The starting design was a 74-residue helical minibinder set against an AsnC/Lrp ligand binding domain-containing transcription regulator, of which the sequence here may be a single domain.

Target sequence: MKAYMLLSCNTLSCKLGAKTKVLDELIKMGLSKKDIHLLLGPAEVLIQLCRLKNLDEFITKWFNPVRKTTTQEAMIDKMETFIVISEGKSFTQEPYAFLFLHTQPANLELVQEKLQNIPKILSADTVFGPYDVISAVKANDNKDLQRLICQIQSAVPEIQGVDTAIVASLY

Starting design: MSVEEMKEEVRKAGIKDEAIVDEVAELFGIIKFFVKQGNAHGAERVVEKMRKVLKQYLSDETTEEFMKFALSQV

Predicted structure:
């Protein structure tokens, strides 16, 4: 079983130093740096959790401790969860961005297949959660990312909405 | 209602394939989790999946009766 947790802060307390503190706490909990993505914008951190035994392991080992730790330190005020239905391709490269996509349930498999035929798509997972697909993408810069998004929407008309989270570099 | 208690309710509804019993009960657990977290979109998608799985084994009428029961236990 695979899951994601998306951590957001809607206050000014979530400055660059706060992201570093969140990262440090997550590593102390036993997460690998490769499974933690710092983001630009209202969403601050995306966590990938692979090879979970079941929902109970996800909730007891990761969801509850992450929520408790990040809330107690006033680092995060919102946590969104995604349960993966179908995993896409594996990737080890740090993506430029994550795309959060809406589509109808009947189109999930088709959208995943079409996305993974696009060279700049590193992965496309179908999920239960606030969105229907999470896709990791590579791009050279924001302008290249915008062209890629336009290409995706043209090539995959079944997509009904796209939200973008650009991956932040650590200093 | 627990995931284990839901398995028994799925069996009572006439589903004999234990892999499907386990799948339906797990989907029920995910619905409960998303409802508790206030994730309406996620909960709705899991409800749709659960209904689709049940319709492969049960009549449309029995499926909707079971869904109404299961959602009352969330």
């Amino acid at each position: 079983m695979k899951a994601y947790m998306l951590l957001s802060c809607n206050t000014l307390s979530c400055k660059l130093g706060a992201k570093t503190k969140v990262l440090d706490e997550l590593i102390k909990m036993g997460l690998s740096k490769k499974d933690i993505h710092l983001l630009l914008g209202p969403a601050e951190v995306l966590i990938q959790l692979c090879r979970l035994k079941n929902l109970d392991e996800f909730i007891t080992k990761w969801f509850n401790p992450v929520r408790k730790t990040t809330t107690q330190e006033a680092m995060i005020d919102k946590m969104e969860t995604f349960i993966v239905i179908s995993e896409g391709k594996s990737f080890t490269q740090e993506p430029y961005a994550f795309l959060f996509l809406h589509t109808q349930p009947a189109n999930l498999e088709l959208v995943q297949e079409k996305l993974q035929n696009i060279p700049k798509i590193l992965s496309a997972d179908t999920v239960f959660g606030p969105y229907d697909v999470i896709s990791a993408v590579k791009a050279n810069d924001n302008k290249d990312l915008q062209r890629l998004i336009c290409q995706i929407q043209s090539a995959v008309p079944e997509i009904q909405g796209v939200d973008t989270a650009i991956v932040a570099s650590l200093y | 209602m627990s995931v284990e208690e839901m398995k028994e309710e799925v069996r009572k509804a006439g589903i004999k394939d234990e892999a499907i019993v386990d799948e339906v009960a797990e989907l029920f657990g995910i619905i409960k989790f998303f409802v508790k977290q206030g994730n309406a979109h996620g909960a709705e998608r899991v409800v749709e999946k659960m209904r689709k799985v049940l319709k492969q084994y049960l009549s449309d009428e029995t499926t909707e009766e079971f869904m109404k029961f299961a959602l009352s236990q969330v």

The binder faced the target with its second and third helices and the loop between them. On helix 2, I30, F33 and F34 covered a mostly hydrophobic patch formed by target L55, F58, I59, F63, T81 and I83. Helix 3 ran past target F128, G129, P130 and D132, and side chains from both helices gathered around the F128 ring.

Each variant was made from the best design so far, called the working design, and compared with it. All structures and binding changes were predicted by computer, not measured in the lab.

## Variant 1: I30V

Binder I30, on helix 2, rested against target L55 and I83. In summary, I30V was a predicted setback. The variant could not be placed reliably on the target. Valine is one carbon shorter than isoleucine and probably reached this hydrophobic patch less well.

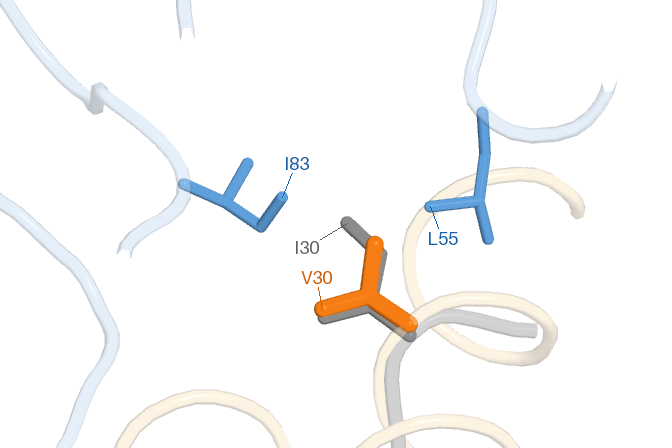
The I30V swap, with the old side chain in gray, the new one in orange, and target L55 and I83 in blue. Dashes in these pictures mark polar contacts in a single prediction; some don't hold up in repeat predictions, and the text doesn't count them.

## Variant 2: I30E

Consider I30E, which put an acid in the same spot beside target L55 and I83. Relative to the working design, predicted affinity fell sharply. No dependable binding arrangement emerged, plausibly because burying a carboxylate among nonpolar groups strips it of water without supplying a partner.

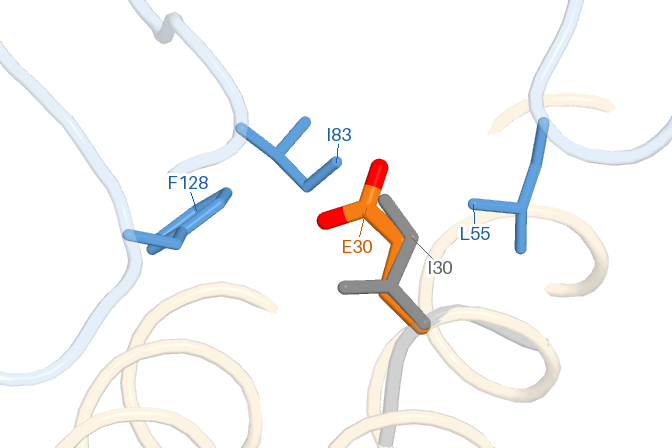
I30E laid onto the earlier design's pose, with target L55, I83 and F128.

## Variant 3: R45H

Binder R45, on helix 3, formed a salt bridge with target D132, hydrogen-bonded to the T103 backbone and lay against P105 and F128. When R45H was modeled, the complex was destabilized. Histidine still touched both rings and hydrogen-bonded to D132, but the salt bridge and the T103 bond were gone. It probably lacked the necessary reach and steady positive charge.

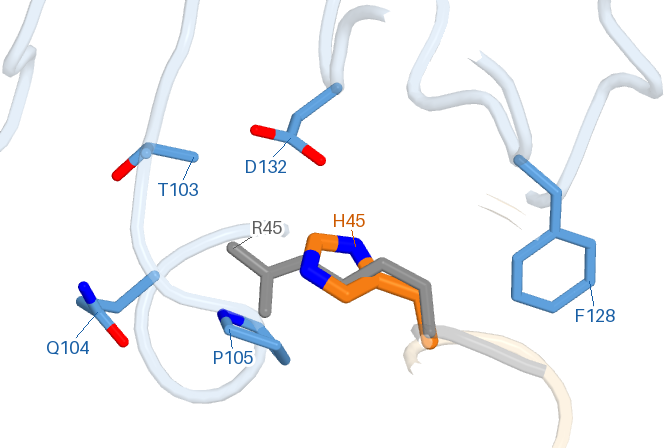
R45H with target T103, Q104, P105, F128 and D132.

## Variant 4: Q37I

Binder Q37, late in helix 2, leaned on target F63. Q37I amounted to a neutral change in predicted binding and was not kept. Isoleucine also met F63, while binder F34 lost target T81 and binder N39 lost target G129 and P130. Extra hydrophobicity here apparently brought no net benefit.

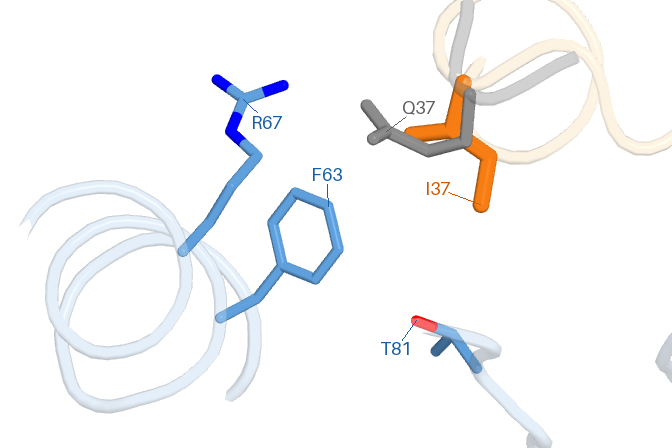
Q37I with target F63, R67 and T81.

## Variant 5: Q37E

Consider Q37E, which turned the amide beside target F63 into an acid of similar shape. Predicted affinity rose, and this became the working design. E37 stayed against F63, while binder N39 slipped off target P130. No new contact explained the gain, although attraction to the nearby target R67 may have contributed.

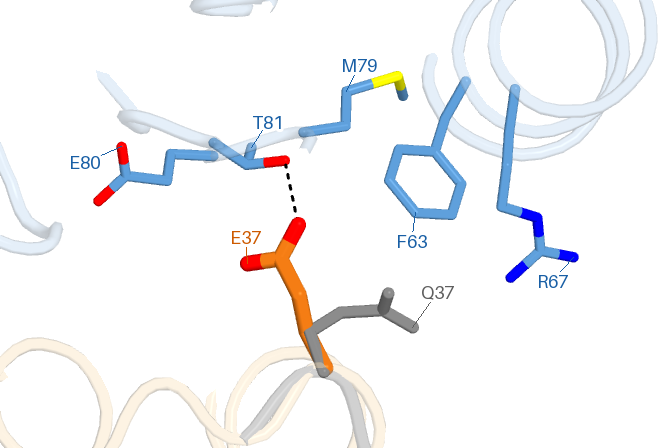
Q37E with target F63, R67, M79, E80 and T81.

## Variant 6: L27V

Binder L27, on helix 2, touched the ring of target F128. When L27V was modeled, the complex became less stable. Valine made no consistent contact with the target, suggesting that leucine's extra length was needed to span the gap.

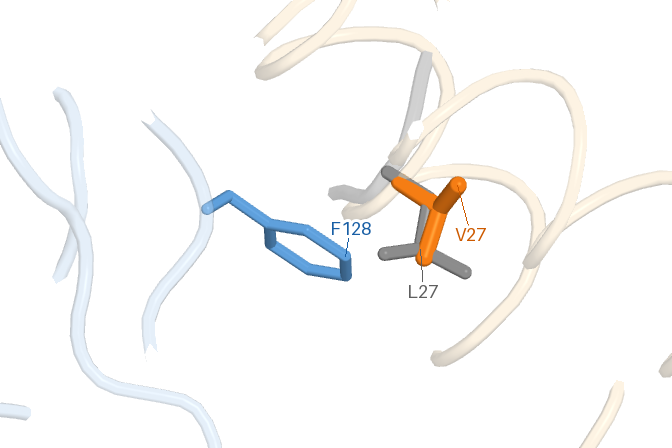
L27V with target F128.

## Variant 7: V46R

Binder V46 met target F128 from helix 3. In short, V46R was a large predicted setback. The variant had no well-defined position on the target. A long, charged side chain probably could neither fit nor stay hydrated in the space valine had filled.

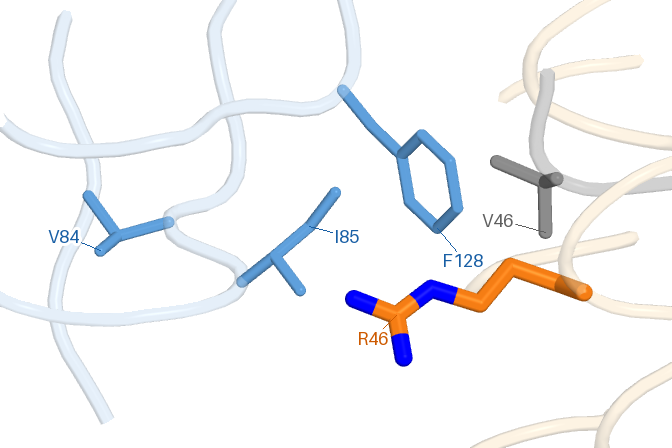
V46R with target V84, I85 and F128.

## Variant 8: H41L

Consider H41L on binder helix 3, where histidine lay against target P130 and hydrogen-bonded to D132. Expected affinity dropped below that of the working design. Leucine retained the P130 contact but could not make the hydrogen bond. Binder N39 also left target G129, and the hydrogen bonds from binder G42 and R45 to the backbone of target G129 and T103 disappeared. Histidine may therefore have held this whole stretch in register.

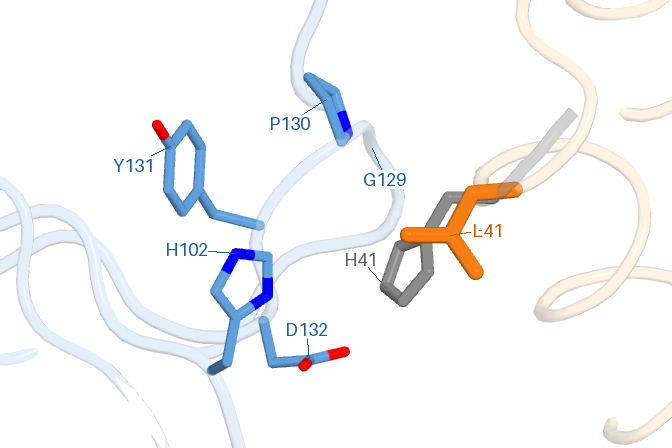
H41L with target H102, G129, P130, Y131 and D132.

## Variant 9: F33S

Binder F33, on helix 2, nestled among target F58, I59, F63 and T81. When F33S was modeled, the complex was strongly destabilized. Its geometry became too uncertain to read contacts from. Small, polar serine presumably left empty the hydrophobic space that the ring had occupied.

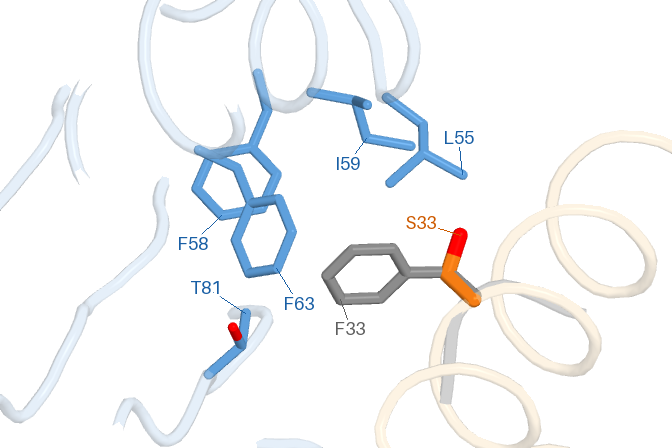
F33S laid onto the earlier design's pose, with target L55, F58, I59, F63 and T81.

## Variant 10: E37M

Binder E37, carried forward from Q37E, sat against target F63. The prediction for E37M came down to a major setback. Methionine touched F63 as well, so the contacts did not explain the size of the drop. Since glutamine and isoleucine also fell short of glutamate, negative charge was the likeliest advantage at this position.

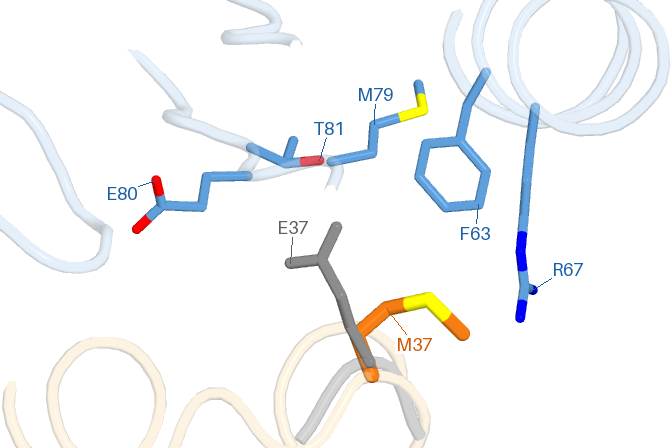
E37M with target F63, R67, M79, E80 and T81.

## Variant 11: I30W

Consider I30W, which placed a large aromatic group where isoleucine met target L55 and I83. Predicted affinity was essentially unchanged, and the working design kept I30. Tryptophan preserved those contacts and also reached target M1 and F58, while binder N39 regained target P130. The site seemed to tolerate added hydrophobic bulk without rewarding it.

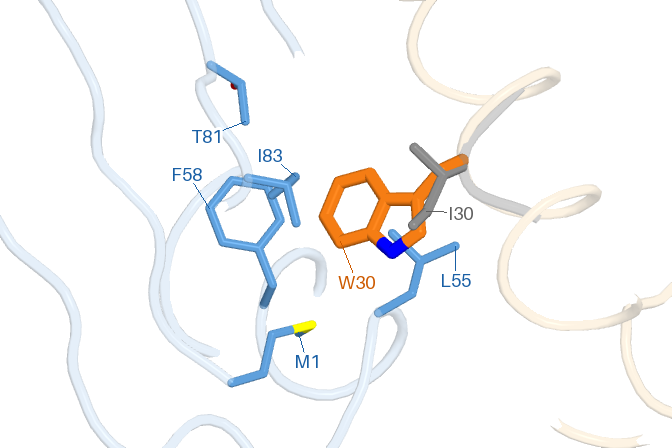
I30W with target M1, L55, F58, T81 and I83.

## Variant 12: H41V

H41V put a short, branched side chain in place of the histidine that engaged target P130 and D132. In the model, the complex was destabilized. Valine only grazed target G129. As with leucine, binder N39 and G42 lost their hold on G129, and binder R45 its bond to target T103. The repeated pattern pointed to histidine's hydrogen bond as a support for its neighbors.

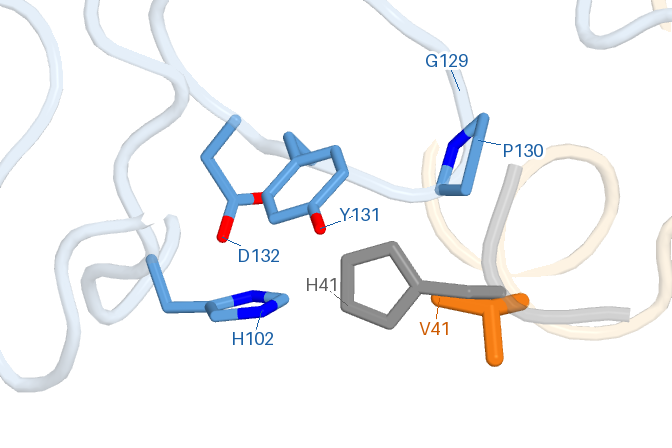
H41V with target H102, G129, P130, Y131 and D132.

## Variant 13: V46Y

V46Y offered target F128 an aromatic neighbor in place of the valine that touched it. In sum, this was a severe predicted setback. No trustworthy bound structure was obtained. With both arginine and tyrosine faring badly despite their different chemistry, crowding was the probable common cause.

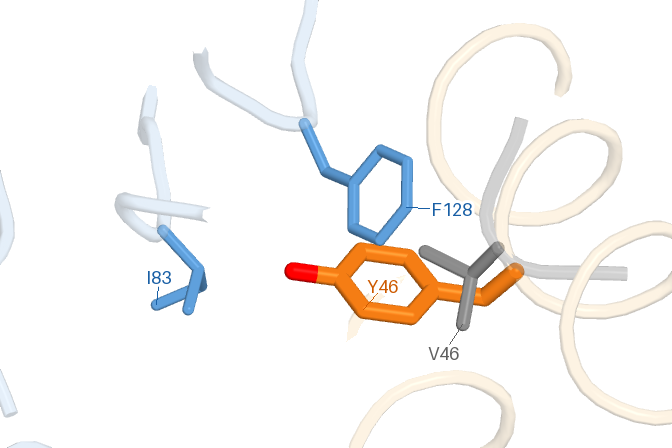
V46Y with target I83 and F128.

## Variant 14: R45I

Consider R45I, a nonpolar swap for the arginine that linked target T103, P105, F128 and D132. Computed affinity was greatly lowered. Isoleucine kept only the packing against P105 and F128. Binder F34 also lost target T81, and binder N39 and G42 parted from target G129. Together with R45H, this suggested that arginine's polar bonds supplied something that packing alone could not.

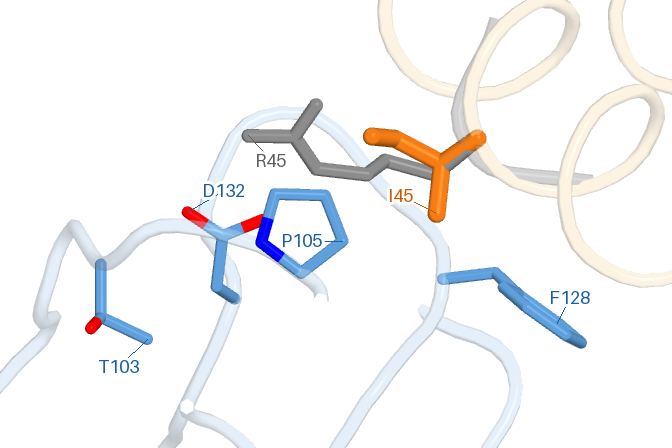
R45I with target T103, P105, F128 and D132.

## Variant 15: N39D

Binder N39, in the loop between helices 2 and 3, touched target G129. When N39D was modeled, the complex was stabilized, and the swap joined Q37E in the working design. Aspartate rested on target P130 instead. It may have suited the turn into helix 3, since acidic residues often stabilize the start of a helix, but the small contact shift left the cause open.

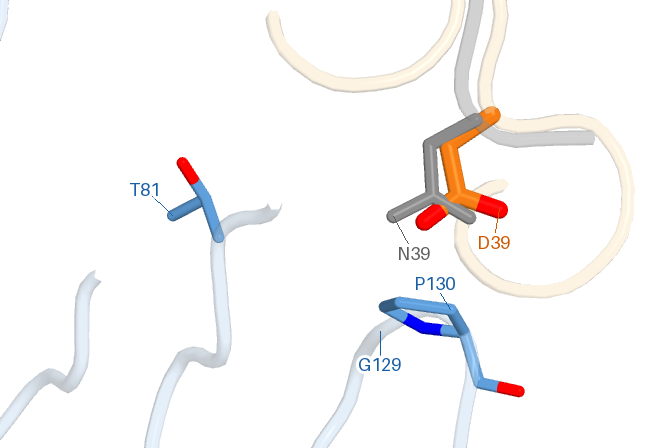
N39D with target T81, G129 and P130.

## Variant 16: F34Y

Binder F34, on helix 2, sat between target T81, I83, F128 and G129. Overall, adding a hydroxyl through F34Y was a large predicted setback. Tyrosine hydrogen-bonded to the backbone of T81, I83 and F128 and still lay against I83, F128 and G129. However, binder F33 lost target F58, and binder D39 lost target P130. Dehydrating the hydroxyl and making room for it may have cost more than the new bonds returned.

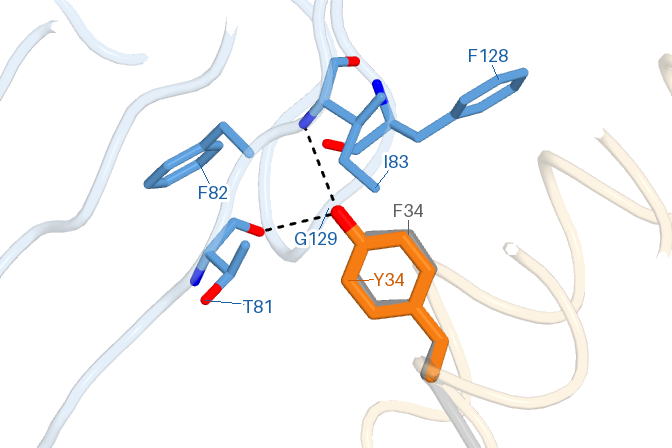
F34Y with target T81, F82, I83, F128 and G129.

## Variant 17: E48Y

Consider E48Y on binder helix 3, where glutamate only brushed target P105. Predicted affinity rose above that of the working design, and the swap was kept. Tyrosine settled against P105, and binder E26 gained a hydrogen bond to the backbone of target L55. Aromatic rings pair well with proline, which probably made this marginal contact a useful one.

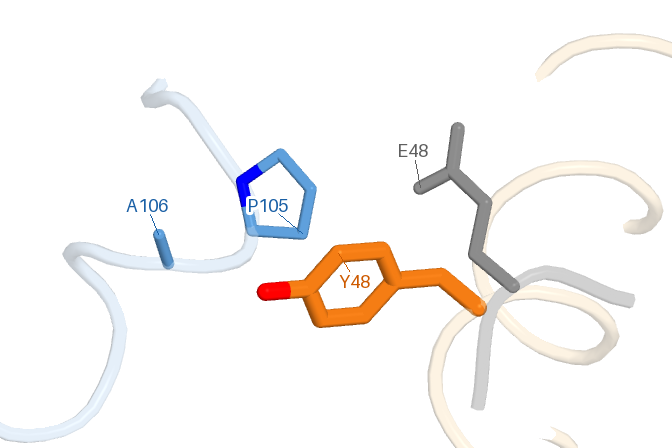
E48Y with target P105 and A106.

## What the target wanted

The best design overall carried Q37E/N39D/E48Y and was predicted to bind far better than the start. Its interface was modeled with confidence and included a salt bridge between binder E37 and target R67.

Final design: MSVEEMKEEVRKAGIKDEAIVDEVAELFGIIKFFVKEGDAHGAERVVYKMRKVLKQYLSDETTEEFMKFALSQV

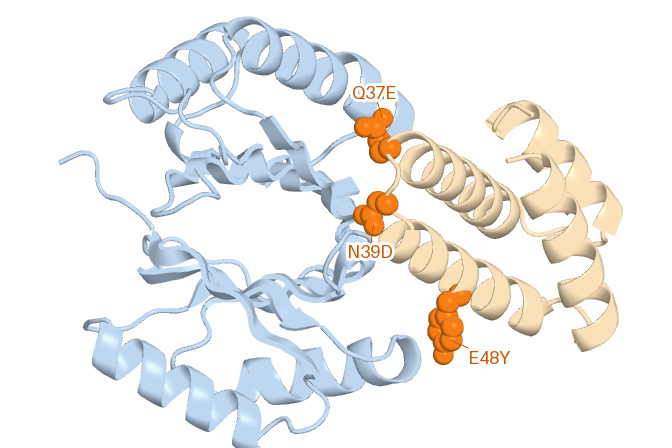
The final complex, with the target in pale blue, the binder in pale orange and the side chains of Q37E/N39D/E48Y as orange spheres.

The predictions favored a closely fitted hydrophobic center. That meant phenylalanine at binder positions 33 and 34, a nonpolar side chain at least as large as isoleucine at 30, and leucine at 27 with compact valine at 46 against target F128.

Around that center, they favored specific polar groups: binder H41 and R45 directed at target D132, with the backbone of binder G42 bonded to target G129. At the edges they preferred glutamate at 37 near target R67, aspartate at 39 beside target P130, and tyrosine at 48 on target P105.

The swaps to avoid, by these predictions, were those that shortened binder residues 27, 30 or 33, put an acid at 30, enlarged 46, added a hydroxyl at 34, or replaced E37, H41 or R45 with a nonpolar residue. Extra contacts alone did not ensure better predicted binding, as I30W and F34Y showed.